The target is ATP synthase subunit delta from unclassified Ignavibacteria.

Target sequence: MAVNKVAVKYAKSLLDFAEERNALQTFSKDVDAVLHVFGQTDEVKRFFKNPIIKEKDKAAVFTTLFKERVSNEFFEFVSLMIRKGRENVLEEVLLSFVEFKNEALGIVPVALTTSYPLSGQELDPIKTAFEKILNKKVIFTLAVDEKLIGGFVAKCKDQIYDASLQHQLALLKTQLKFGGPSLN

Starting minibinder sequence: GEEEEDDDEEEEARKELIKLAKEAMSDLKAIYKLFLAFAKSGKDKEKAEKAFKDAFKDVEKLLKELQ

The predicted pose of the binder on its target:
């Protein structure tokens, strides 16, 4: 049996629990907080997957890392997962939860790479443009690549939107090669 | 015979458990350092130190029994 099926089941349960508590926004923030810590070091992920570690010790470490950083209801849900021996798929559960939450809310995650960190004011018009193109709400996953000459590159699933200066110059060069369009 | 084969499988399992125990001890040290970067208060630090110390002791005891 694939580990993904267990993770999907727990992720759906977590979403249902959040909705019953009218706490979807809070749980979303809690999930992001845990995923951030998991992203900082492989040691945390590996620790929770290691079967030799007693469940009580995994629970104590989880409590130490997260009890004051997440809501009580979310904390109780994860504590239950640990007691049931499912902590080895915790990250997959949280990633699936984010995916299911976004689908339910009509939100499309967009990976946005820029040459320097953008402020919220600088991000707003880019967000608005993508929401118009996609006809859905957008949230950005931000990255910086100093090798970009300017602008940004955005990736949504299989589609790439390249608004870097380098790409814009390539588009202009192509327009000049085709003799300039006679469009209005 | 068959007891000989069981001994070999037991030794391989024991070696794997030793590897996992050493990994857990190394990971606990790294996680504790990560927690210290986040720590907000001295009371949180004391509770955390106990939790990590207890977890480390449990793994260390198991490692000594396996060796």
């Amino acid at each position: 049996m694939a580990v993904n099926k267990v993770a999907v089941k727990y992720a759906k349960s977590l979403l249902d629990f959040a909705e019953e508590r009218n706490a979807l926004q809070t749980f979303s923030k809690d999930v992001d907080a845990v995923l951030h810590v998991f992203g900082q070091t492989d040691e945390v992920k590996r620790f929770f997957k290691n079967p030799i570690i007693k469940e009580k010790d995994k629970a104590a470490v989880f409590t130490t890392l997260f009890k004051e950083r997440v809501s009580n209801e979310f904390f109780e849900f994860v504590s239950l997962m640990i007691r049931k021996g499912r902590e080895n798929v915790l990250e997959e559960v949280l990633l699936s939860f984010v995916e299911f939450k976004n689908e339910a809310l009509g939100i499309v995650p967009v990976a946005l790479t820029t040459s320097y960190p953008l402020s919220g004011q600088e991000l707003d018009p880019i967000k608005t443009a993508f929401e118009k193109i996609l006809n859905k709400k957008v949230i950005f996953t931000l990255a910086v690549d100093e090798k970009l000459i300017g602008g940004f590159v955005a990736k949504c699933k299989d589609q790439i939107y390249d608004a870097s200066l380098q790409h814009q110059l390539a588009l202009l060069k192509t327009q000049l090669k085709f003799g300039g369009p006679s469009l209005n | 015979g068959e007891e000989e084969e069981d001994d070999d499988e037991e030794e391989e399992a024991r070696k794997e458990l030793i590897k996992l125990a050493k990994e857990a001890m190394s990971d606990l040290k790294a996680i504790y350092k990560l927690f210290l970067a986040f720590a907000k208060s001295g009371k949180d630090k004391e509770k955390a130190e106990k939790a990590f110390k207890d977890a480390f002791k449990d793994v260390e005891k198991l490692l000594k029994e396996l060796q």

All structures and binding outcomes described here are computed, and none has been measured.

## Variant 1: L20N and D54H

Checked in silico, the binder edits L20N and D54H look like a large downgrade from the starting design, which serves as the baseline. Leu20, in the binder's first helix, rests against the target loop residues Asn50, Pro51 and Ile52 and makes a backbone hydrogen bond to Asn50. Asp54, in the second helix, only grazes target Asp57.

The variant cannot be placed reliably on the target, so its contacts are unknown. A polar amide is plausibly a poor partner for proline and isoleucine, but the effects of the two edits cannot be separated. Neither is kept.

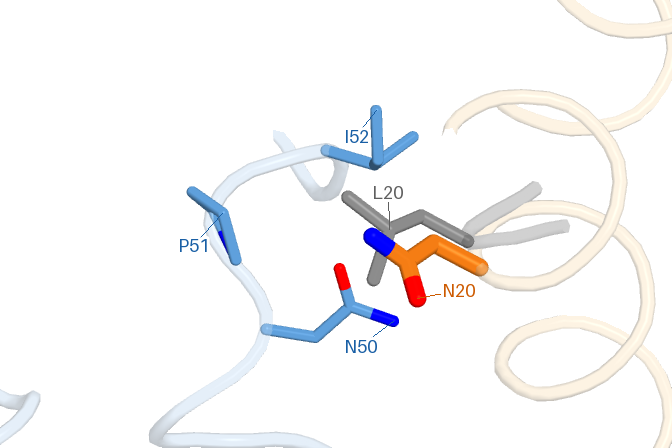
L20N beside target Asn50, Pro51 and Ile52, with the old side chain in gray, the new one in orange and the target residues in blue. The close-ups each come from a single predicted structure, whose polar contacts are dashed; the text counts only contacts that most of the models share.

## Variant 2: L20E

With L20E in place, the target is predicted to be engaged far worse than by the baseline. Binder Glu20 retains the backbone hydrogen bond and still meets target Pro51 and Ile52, but no longer nestles against Asn50. The likely cost is that a carboxylate gives up water to lie on a nonpolar surface that offers no compensating charge. Leu20 stays.

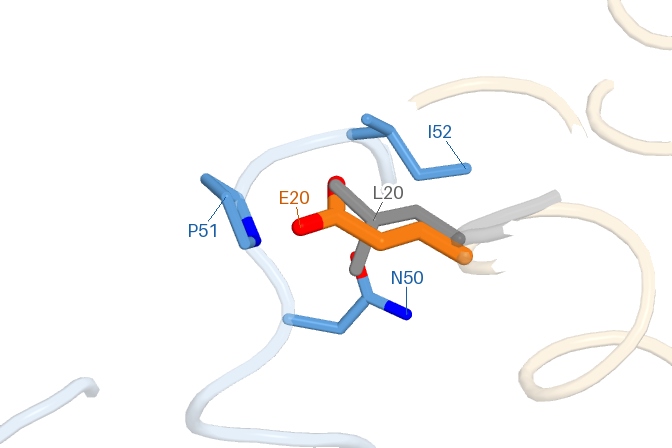
L20E with target Asn50, Pro51 and Ile52.

## Variant 3: L28Q

Should the binder carry L28Q, its affinity is expected to fall sharply. Leu28, in the first helix, lies against target Phe47, a natural pairing of an aliphatic side chain with an aromatic ring. With glutamine there, no dependable binding mode emerges. Glutamine is of broadly similar size, which suggests that polarity is the difficulty in this case. The edit is dropped.

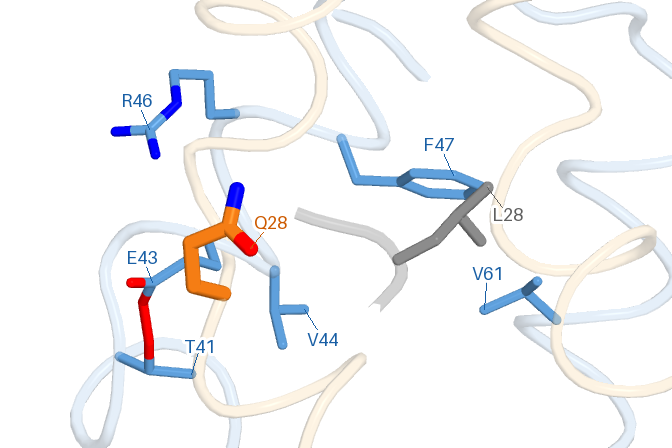
L28Q superimposed on the earlier design's pose, with target residues including Val44, Phe47 and Val61.

## Variant 4: A24G and D44K

Consider A24G together with D44K. Relative to the baseline, predicted affinity is raised. In the binder's first helix, Ala24 sits against target Ile53, whereas Gly24 only skims Phe47, Asn50 and Ile53. In the second helix, Asp44 has no consistent partner, whereas Lys44 forms a salt bridge with target Glu68.

Placing a positive charge near a target carboxylate is an appealing explanation. Removing a methyl group might also let the first helix settle more comfortably, although glycine usually costs helix stability. Neither edit is tested alone, so neither can take the credit. Both are carried forward in the new baseline.

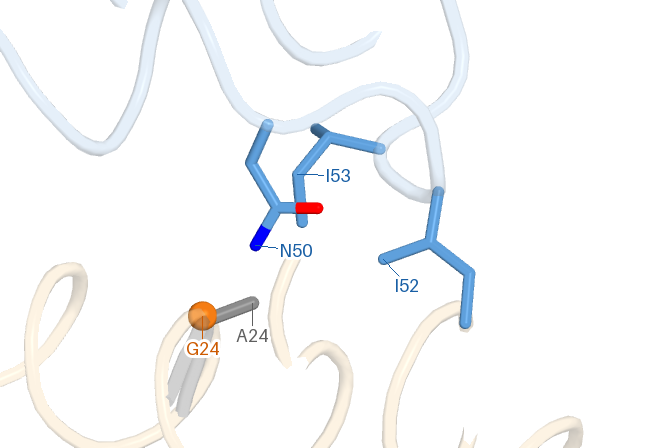
A24G with target Asn50, Ile52 and Ile53.

## Variant 5: D54N and L66V

Evaluated in silico, D54N with L66V looks like a wash. Both positions lie in the binder's second helix. Residue 54 brushes target Asp57 whether it is aspartate or asparagine, and shortening Leu66 to valine removes only a faint contact with target Ile52. Such marginal contacts appear to contribute little, and the baseline is unchanged.

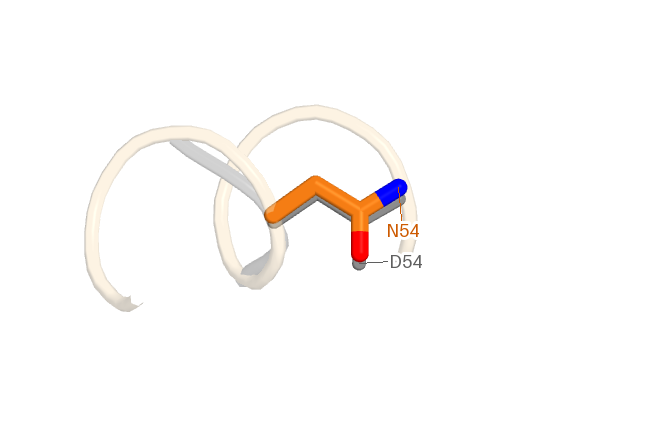
D54N, with no target residue near enough to be drawn.

## Variant 6: L20E

With L20E now placed in the binder that carries Gly24 and Lys44, modelled engagement of the target is far worse than for the baseline. Leu20 still covers the target loop from Asn50 to Ile52 in that baseline, but this time the glutamate variant has no trustworthy placement. The gain made elsewhere evidently does not offset a charge at this position, and the edit is discarded.

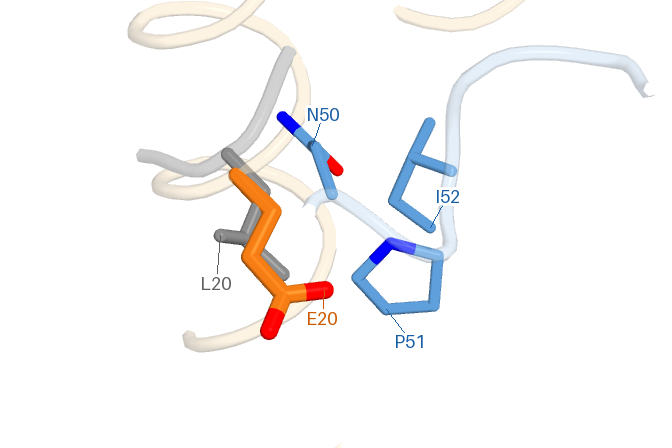
L20E near the target loop residues Asn50, Pro51 and Ile52.

## Variant 7: L34Q and A55H

Should the binder carry L34Q and A55H, its computed affinity drops steeply. Leu34, in the first helix, makes light contact with target Val37, Thr41 and Val44, while Ala55, in the second, fits against target Asp57. The variant yields no reliable complex to inspect. Histidine may be too bulky for the space alanine occupies, glutamine may suit the two valines poorly, or both may apply. Neither edit is retained.

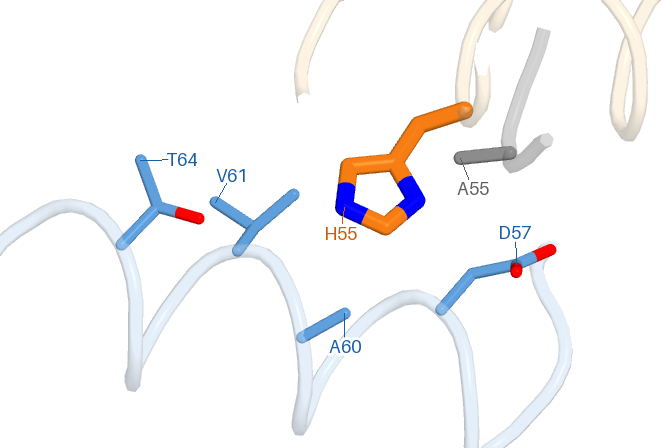
A55H with target Asp57, Ala60, Val61 and Thr64.

## Variant 8: A30E

Consider A30E, in the binder's first helix. Relative to the baseline, predicted affinity is lowered. Both alanine and glutamate lie against target Glu43, so the partner is the same but the chemistry differs. A neutral methyl group gives way to a negative charge beside another negative charge, and repulsion is the probable penalty. Ala30 stays.

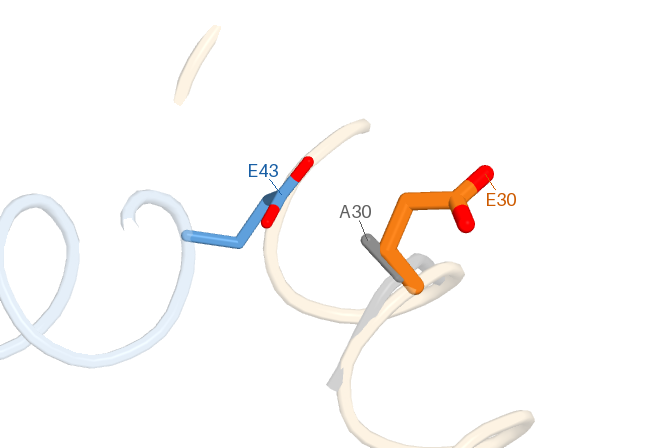
A30E next to target Glu43.

## Variant 9: A39V and A51T

Checked in silico, A39V with A51T looks like a downgrade. Binder residue 39 lies in a loop and has no lasting contact with the target in either form. In the second helix, Ala51 only just reaches target Ala60 and Thr64. Thr51 makes fuller contact, with Ala60 and Val61, while the neighboring binder residue Phe52 loses its contact with Thr64.

The cost could come from a hydroxyl group on a nonpolar patch, from the change at Phe52, or from valine straining the loop. This variant cannot distinguish among them, and both edits are set aside.

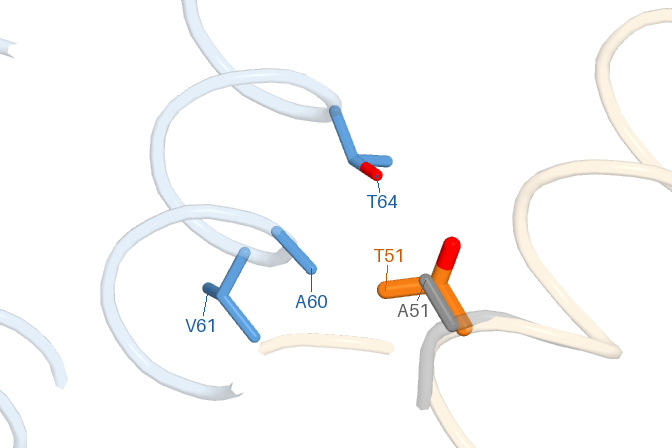
A51T with target Ala60, Val61 and Thr64.

## Variant 10: L20G and K45R

With L20G and K45R in place, the target is predicted to be held far more weakly than by the baseline. Binder Gly20 preserves the backbone hydrogen bond to target Asn50 but loses all of leucine's packing against the loop. Elsewhere, binder Ile31 parts from target Glu43, and binder Phe52 from target Val61.

Residue 45, in the second helix, has no steady partner as lysine or arginine, so L20G is the likelier cause. As with the other replacements of Leu20, the result suggests that a hydrophobic side chain is needed here. The baseline stands.

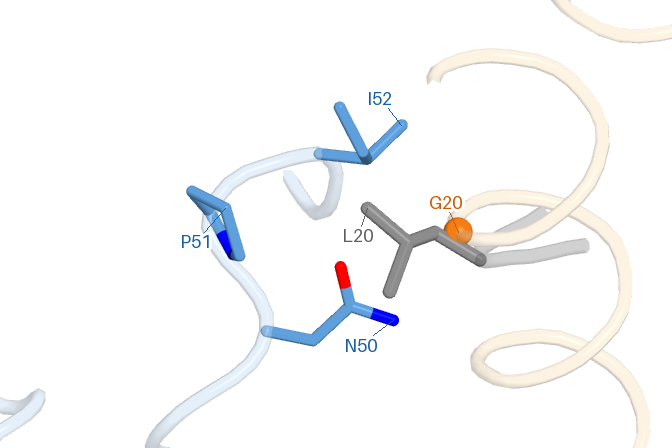
L20G with target Asn50, Pro51 and Ile52.

## Variant 11: D27E

Should the binder carry D27E, its affinity is expected to fall a long way. Asp27, in the first helix, lies against target Glu43 and Arg46 and forms a salt bridge with the arginine. Glu27 keeps these interactions, reaches target Phe47 and adds a hydrogen bond to Asn50.

The rest of the interface also shifts. Binder Ile31, Leu34 and Ala51 gain contacts with target Val61, Gln40 and Ala60, respectively, while binder Leu20, Ile31 and Phe52 lose their packing against Asn50, Glu43 and Thr64. These exchanges do not explain so large a loss, though the extra methylene may disturb how the helices are seated. Asp27 is retained.

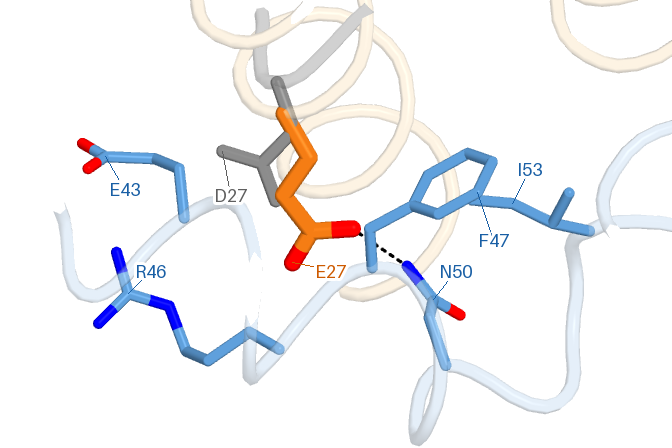
D27E among target Glu43, Arg46, Phe47, Asn50 and Ile53.

## Variant 12: I31T and A48D

Consider I31T together with A48D. Relative to the baseline, modelled affinity is greatly lowered. Ile31, in the binder's first helix, fills a largely hydrophobic site formed by target Glu43, Val44, Phe47 and Leu65. Ala48, in the second helix, lightly touches target Thr64.

No convincing arrangement is found for the variant. Threonine would offer less nonpolar surface, and aspartate would bring a charge close to the interface, so either edit could be responsible. Both are dropped.

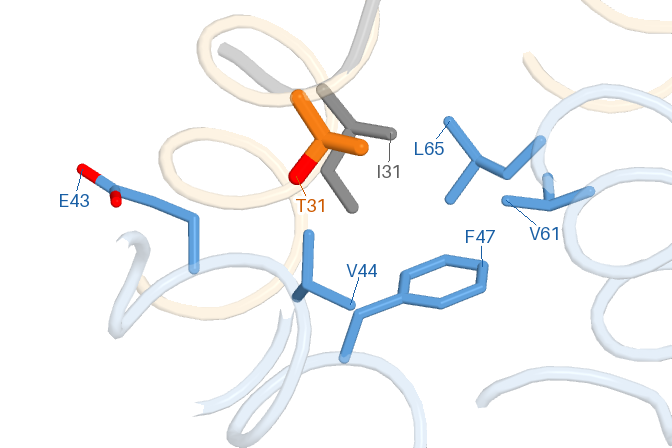
I31T overlaid on the earlier design's pose, with target Glu43, Val44, Phe47, Val61 and Leu65.

## Variant 13: A55E

Tested in silico, A55E looks like a severe downgrade. Binder Ala55 abuts target Asp57, and the glutamate variant cannot be positioned with confidence. Like charges may repel, but the histidine of variant 7 also accompanies a large loss, so limited room is an explanation that fits both. Ala55 stays.

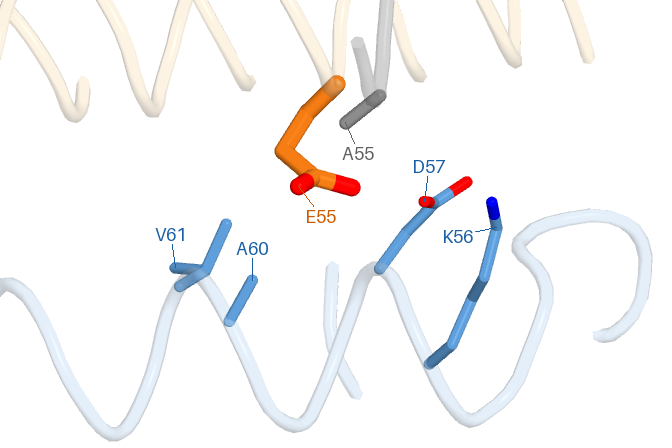
A55E with target Lys56, Asp57, Ala60 and Val61.

## Variant 14: L28W

With L28W in place, computed engagement of the target is far poorer than for the baseline. Binder Leu28 leans on target Phe47, whereas the tryptophan variant finds no well-defined binding mode. The indole ring is probably too large for the site. Taken with L28Q, this suggests that the position needs both nonpolar character and moderate size, and leucine is kept.

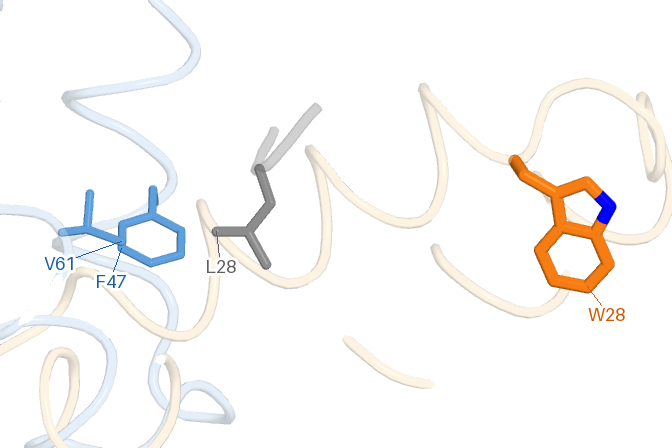
L28W superimposed on the earlier design's pose, with target Phe47 and Val61.

## Variant 15: A51V

Should the binder carry A51V, its predicted affinity rises. The glancing contacts of Ala51 with target Ala60 and Thr64 give way to closer packing of Val51 against Ala60 and Val61. The gain comes even though binder Phe52 no longer rests on target Thr64, nor binder Asp58 on target Asp57.

Threonine reaches the same partners in variant 9, with the same loss at Phe52. Valine has a similar shape but a methyl in place of the hydroxyl, which plausibly suits this nonpolar patch better. The comparison is imperfect because that variant also carries A39V. A51V is kept.

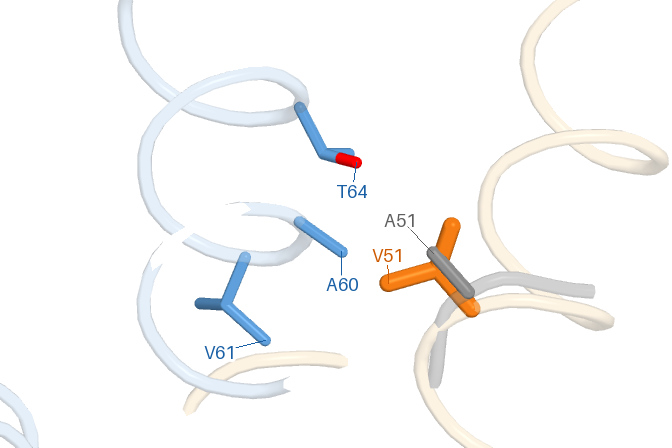
A51V with target Ala60, Val61 and Thr64.

## What the target wants from a binder

The best design overall carries A24G, D44K and A51V. It is predicted to bind better than the starting design, and its interface is modelled with confidence.

Final sequence: GEEEEDDDEEEEARKELIKLAKEGMSDLKAIYKLFLAFAKSGKKKEKAEKVFKDAFKDVEKLLKELQ

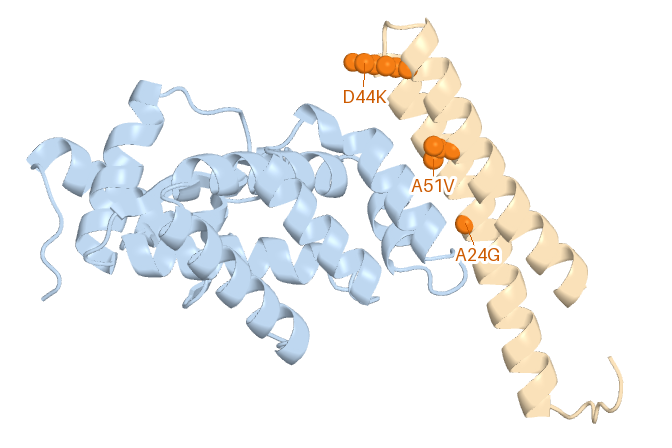
The final complex, with the target in pale blue, the binder in pale orange and the side chains that differ from the start as orange spheres.

The predictions favor a closely fitted hydrophobic center. Binder Leu20 covers the target loop from Asn50 to Ile52, Leu28 and Ile31 gather around target Phe47, and Val51 meets target Ala60 and Val61. Binder Leu17, Phe35, Phe52 and Leu62 add nonpolar contacts, although no edit tests them.

Around this center, the predictions favor complementary charges: binder Asp27, in preference to the longer glutamate, with target Arg46, and binder Lys44 with target Glu68, whose benefit is seen only together with Gly24. The untested binder Asp58 pairs with target Lys54 and Lys56. Small, neutral side chains are preferred at binder positions 30 and 55, which face target Glu43 and Asp57, while positions 54 and 66 tolerate conservative edits.

The changes to avoid, on these predictions, are losing the hydrophobic side chain at binder position 20, adding polarity or much bulk at 28, lengthening Asp27, and placing an acid at 30 or 55.